# A nanobody against a bacterial DUF2442 protein

The target is a bacterial DUF2442 domain-containing protein: MKLQRFQNTGFTFSLLFADGKTILADLQPLIGAHISEQDLASARIDPDWGCLEFCNGAVDIDPVTLYRYAANRNEAYPPIHR

The starting nanobody is: EVQLVESGGGLVQPGGSLRLSCAASGFTDSHYTIAWFRQAPGKEREGVSGIDTDTNIRYYADSVKGRFTISSDNAKNTVYLQMNSLRPEDTAVYYCARLRGPITSHLGVSDVEYWGKGTLVTVSS

Numbering runs sequentially along each chain, not by an antibody scheme. All structures and binding outcomes here are computed, and none has been measured.

The binder's CDR2 and adjoining framework lie along a target strand, with binder R58 and Y60 pairing backbones with target D60 and A58. Binder R58 forms a salt bridge with target D60, and binder K65 with target E53 and D60. In CDR3, P102 and I103 meet the target's helical A33 and H34. Each design alters the current lead, initially this sequence.

## CDR3 and the paired strand

Problem: Is I to T at position 103, in CDR3, likely to make the binder stickier?

Solution: No, likely far less sticky. I103 makes a backbone hydrogen bond to target H34, whereas the variant has no reliable pose. The larger, greasier isoleucine may hold the loop in shape.

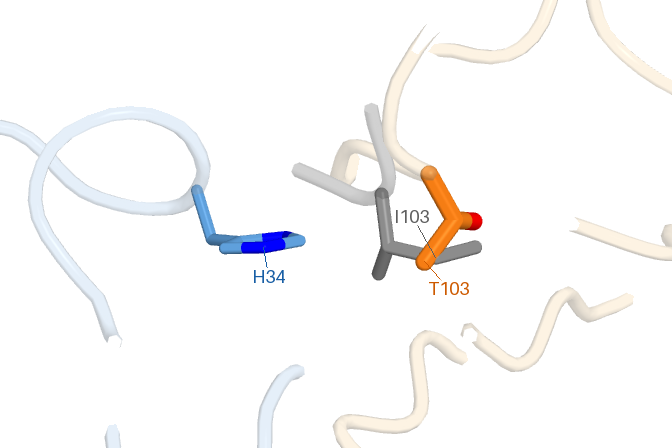
I to T at position 103 near target H34, with the old side chain gray, the new one orange and target residues blue. Each close-up shows one of several predicted models, with close polar atoms joined by dashes; only those that persist from model to model count as bonds in the text.

Problem: How would N to Y at position 56 (CDR2), with S to P at position 105 (CDR3), change the interaction?

Solution: It is predicted to strengthen it, and this design becomes the current lead. Position 56 trades a hydrogen bond to target T65 for glancing contacts. P105 keeps serine's contact with target C55 and adds V59, perhaps also stiffening the loop. Neither swap can be credited alone.

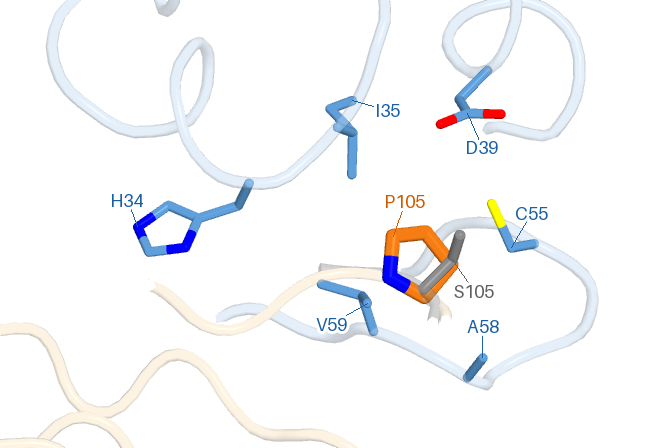
S to P at position 105, with target C55, A58 and V59.

Problem: Does the variant with Y to S at position 59, in CDR2, hold on more tightly?

Solution: Seemingly not; its predicted grip loosens sharply. Y59 rests against target A58, while serine only grazes A58 and V59. The ring probably supplies packing that a small side chain cannot.

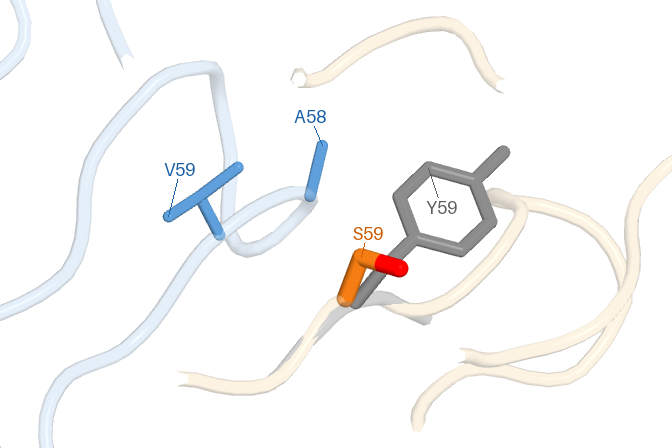
Y to S at position 59, with target A58 and V59.

Problem: Is I to S at position 103 likely to make the binder stickier?

Solution: No, likely much less sticky. The pose, with its backbone bond to target H34, becomes uncertain. As with threonine, a small polar residue seems a poor substitute.

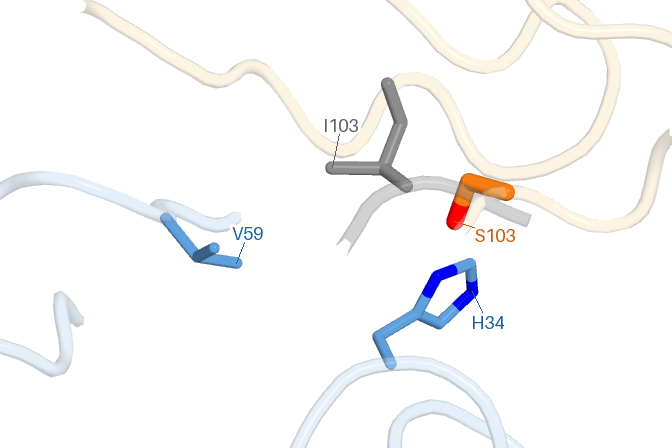
I to S at position 103, laid onto the earlier design's pose, with target H34 and V59.

## Along CDR2

Problem: How would D to H at position 52 change the interaction?

Solution: It likely wouldn't, so the current lead stays. D52 by now only brushes target H34, and histidine makes no lasting contact, so little seems at stake.

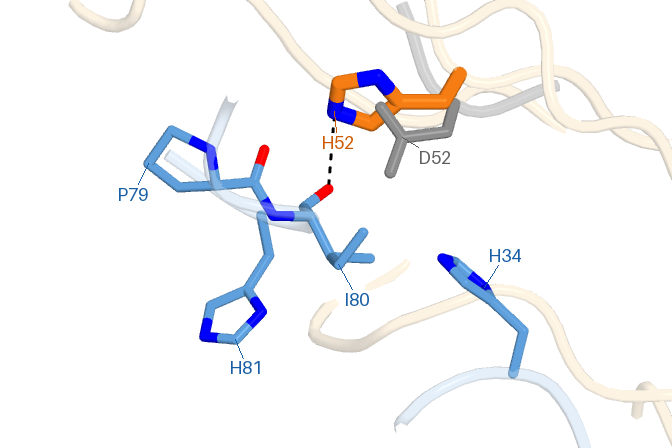
D to H at position 52, with target H34, P79, I80 and H81.

Problem: Does the variant with T to L at position 53 hold on more tightly?

Solution: Seemingly not; its predicted grip stays similar, and the swap is dropped. Neither residue touches the target consistently.

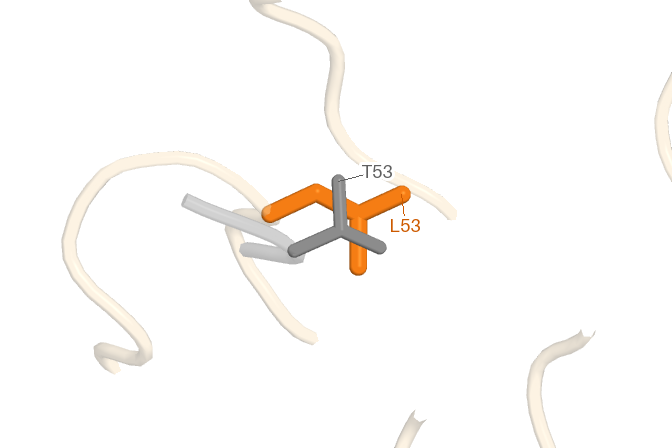
T to L at position 53, with no target residue near enough to draw.

Problem: Is Y to R at position 56, with R to H at position 58, likely to make the binder stickier?

Solution: No, likely unchanged, and neither is kept. R56 gains a salt bridge to target D62 but sits near the like-charged target R68. H58 keeps the backbone pairing with target D60, replacing the salt bridge with a hydrogen bond. Gains and losses may cancel.

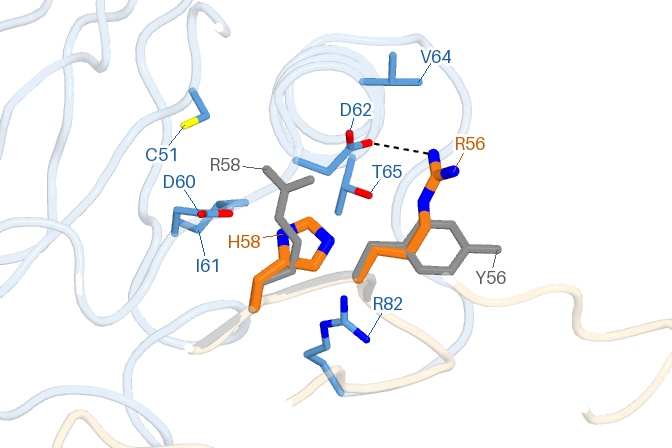
Y to R at position 56 and R to H at position 58, with target D60, D62 and T65.

Problem: How would D to S at position 54, with T to D at position 104 in CDR3, change the interaction?

Solution: It is predicted to weaken it greatly, leaving no trustworthy pose. D54 has no regular target contact, while T104 skims target A33, H34 and V59. Charge may be unwelcome beside that largely nonpolar patch, but this design cannot separate the swaps.

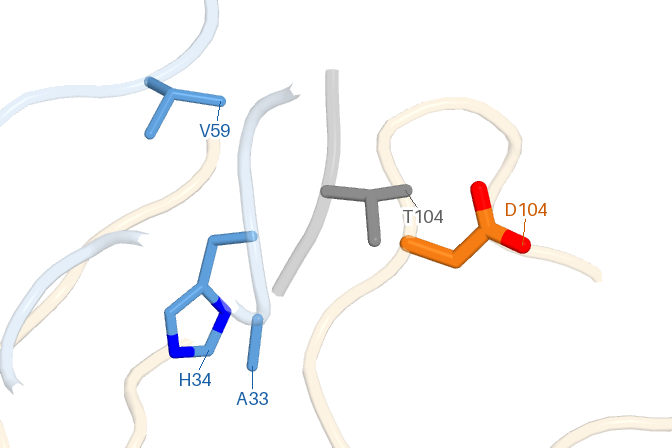
T to D at position 104, with target A33, H34 and V59.

Problem: Does the variant with R to V at position 58 hold on more tightly?

Solution: Seemingly not; its predicted grip loosens greatly. Backbone pairing and packing with target D60 survive, but the salt bridge goes. That acid apparently wants a polar partner, which arginine and histidine offer and valine cannot.

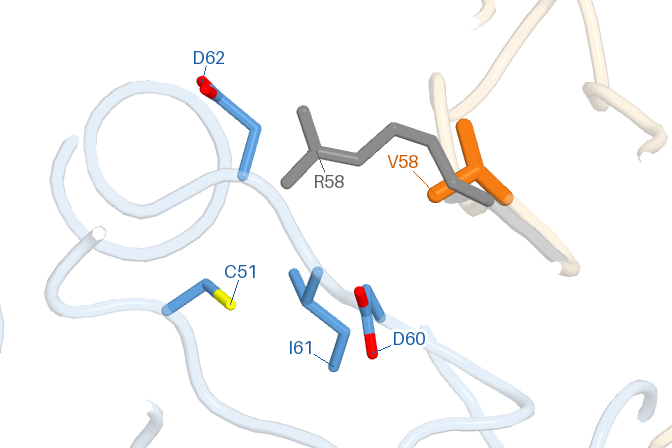
R to V at position 58, with target C51, D60 and D62.

Problem: Is D to L at position 54 likely to make the binder stickier?

Solution: Yes, likely stickier, and L54 joins the current lead. Neither residue contacts the target steadily, so the contacts do not explain the gain.

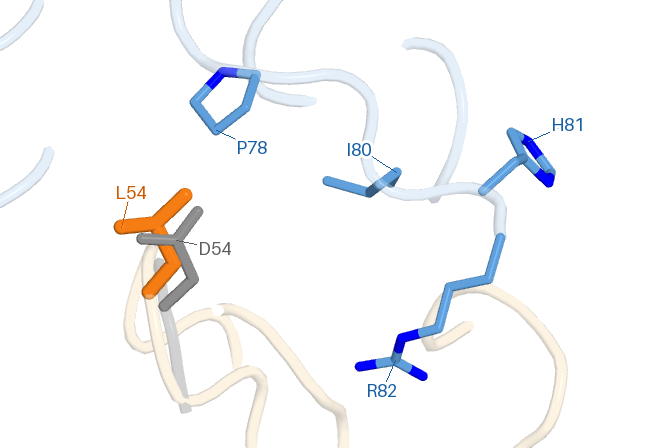
D to L at position 54, with target P78, I80, H81 and R82.

## The loops around target H34

Problem: How would Y to D at position 32 (CDR1), with P to F at position 105, change the interaction?

Solution: It is expected to weaken it severely, with no dependable pose. Y32 has no steady target contact, while P105 sits against target C55 and V59. Phenylalanine may crowd that spot, or losing Y32 may unsettle the binder's loops.

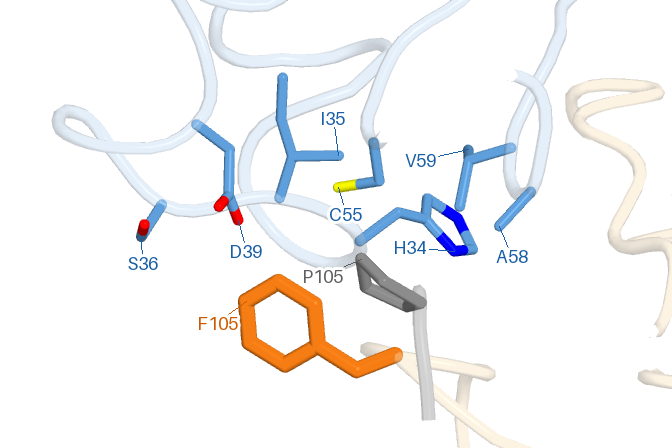
P to F at position 105, with target I35, C55 and V59.

Problem: Does the variant with T to K at position 55, in CDR2, hold on more tightly?

Solution: Seemingly yes, by prediction, and it becomes the current lead. Threonine packs against target L30. Lysine instead hydrogen-bonds to the L30 backbone and to H34, keeping the backbone bond to target T65. Binder Y56 gains backbone pairing with target D62, though binder I57 loses contact with L30. Lysine's reach and polar tip probably suit this helical edge.

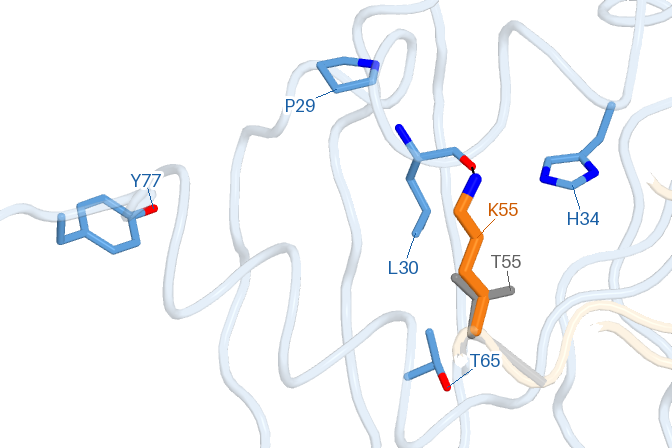
T to K at position 55, with target L30, H34 and T65.

Problem: Is T to D at position 104, on its own, likely to make the binder stickier?

Solution: No, likely far less sticky. Aspartate still grazes target H34 and V59 but no longer A33. So small a contact change explains little; the cost may lie in partly burying a charge.

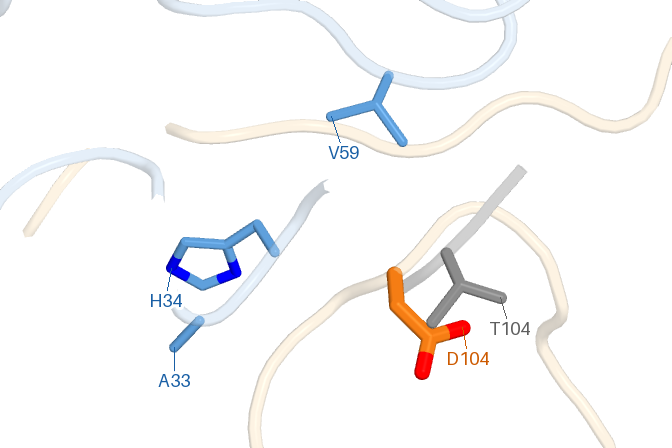
T to D at position 104, with target A33, H34 and V59.

Problem: How would Y to L at position 56 change the interaction?

Solution: It likely wouldn't, and Y56 stays. Both residues pack against target D62 and pair with its backbone, suggesting that the ring is dispensable.

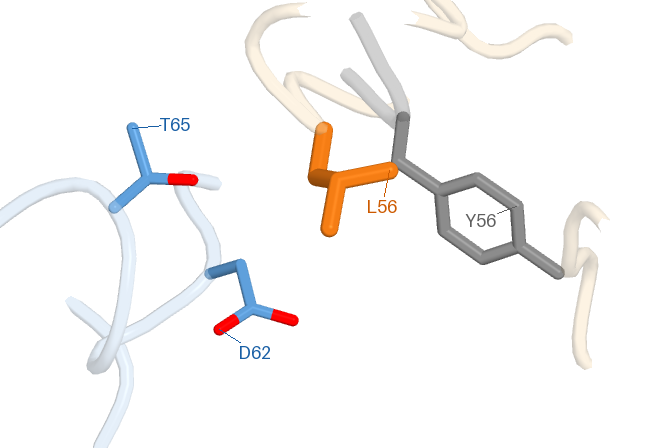
Y to L at position 56, with target D62 and T65.

Problem: Does the variant with I to P at position 103 hold on more tightly?

Solution: Seemingly not; its predicted grip loosens drastically, and no convincing pose emerges. Proline may distort the backbone that bonds to target H34. Like threonine and serine, it also lacks isoleucine's bulk.

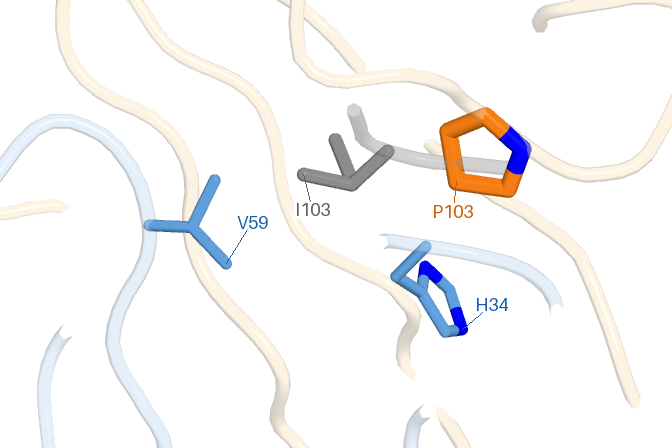
I to P at position 103, with target H34 and V59.

Problem: Is K to W at position 55 likely to make the binder stickier?

Solution: No, likely less sticky. Tryptophan packs against target L30, T65 and Y69, and binder I57 regains L30. However, lysine's hydrogen bonds vanish, as do binder Y56's contacts and R58's salt bridge with target D62. Packing apparently cannot repay these losses.

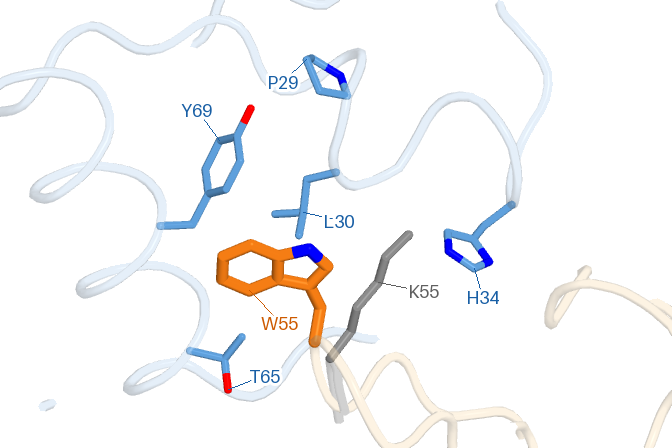
K to W at position 55, with target L30, H34, T65 and Y69.

Problem: How would K to N at position 55, with I to V at position 103, change the interaction?

Solution: It is predicted to weaken it. V103 preserves the backbone bond to target H34. The shorter N55 bonds to H34 but not to L30 or T65, and the same D62 contacts disappear, despite added packing by binder D52 and I57. Position 55 is a plausible cause, though valine may contribute.

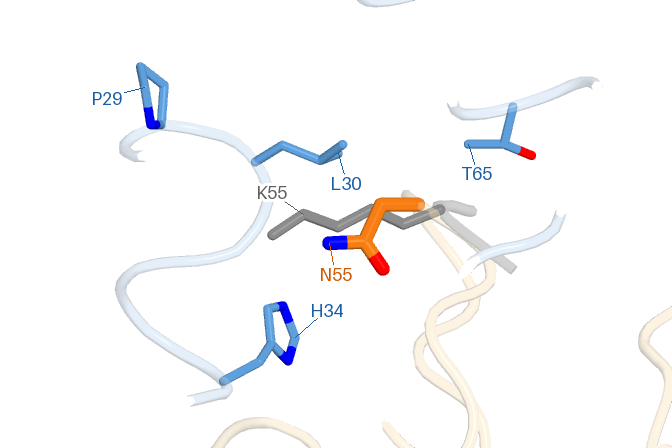
K to N at position 55, with target L30, H34 and T65.

Problem: Does the variant with K to Y at position 55 and T to F at position 104 hold on more tightly?

Solution: Seemingly not; its predicted grip loosens greatly, with no credible pose. Lysine's bonding tip is removed, and a large ring replaces the lightly touching T104. Either could be responsible.

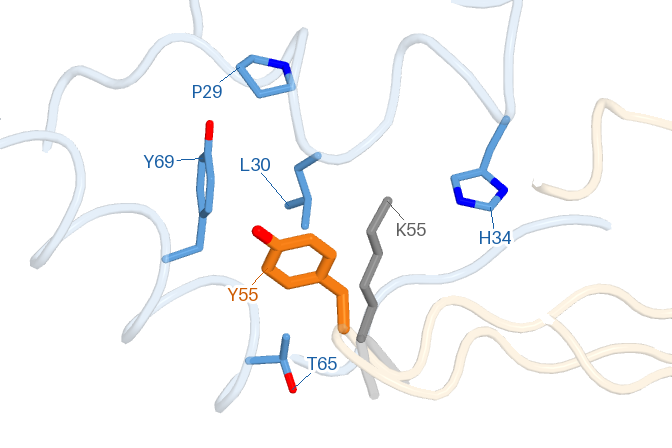
K to Y at position 55, with target L30, H34, T65 and Y69.

## The whole interface

The best design carries L54, K55, Y56 and P105. It has a confidently modelled interface and is predicted to bind far better than the start: EVQLVESGGGLVQPGGSLRLSCAASGFTDSHYTIAWFRQAPGKEREGVSGIDTLKYIRYYADSVKGRFTISSDNAKNTVYLQMNSLRPEDTAVYYCARLRGPITPHLGVSDVEYWGKGTLVTVSS

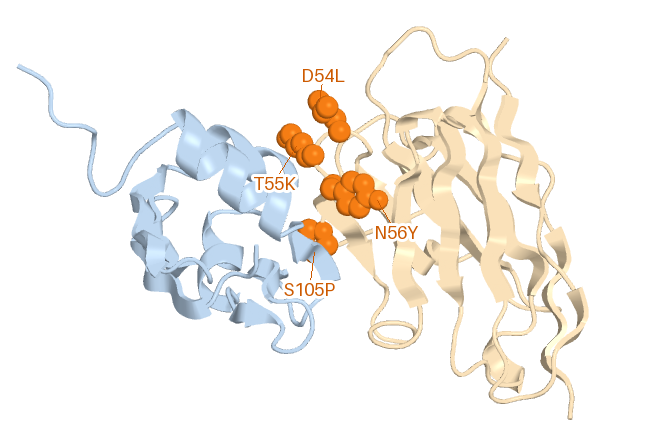
The final complex, with the target pale blue, the binder pale orange and side chains that differ from the start as orange spheres.

The predictions favor a binder that pairs its backbone with target A58, D60 and D62 and meets the nearby acids with positive charge. Binder R58 does this, as does the untested K65. Position 55 favors lysine, a long hydrogen-bond donor reaching target L30 and H34, and position 59 favors tyrosine's bulk against target A58. Position 56 accepts tyrosine or leucine, and leucine helps at 54 for unclear reasons.

In CDR3, the predictions favor keeping I103 beside target H34, the small, uncharged T104, and P105 against target C55 and V59, though proline's benefit is never isolated. They argue against threonine, serine or proline at 103, aspartate at 104, valine at 58, serine at 59 and tryptophan at 55.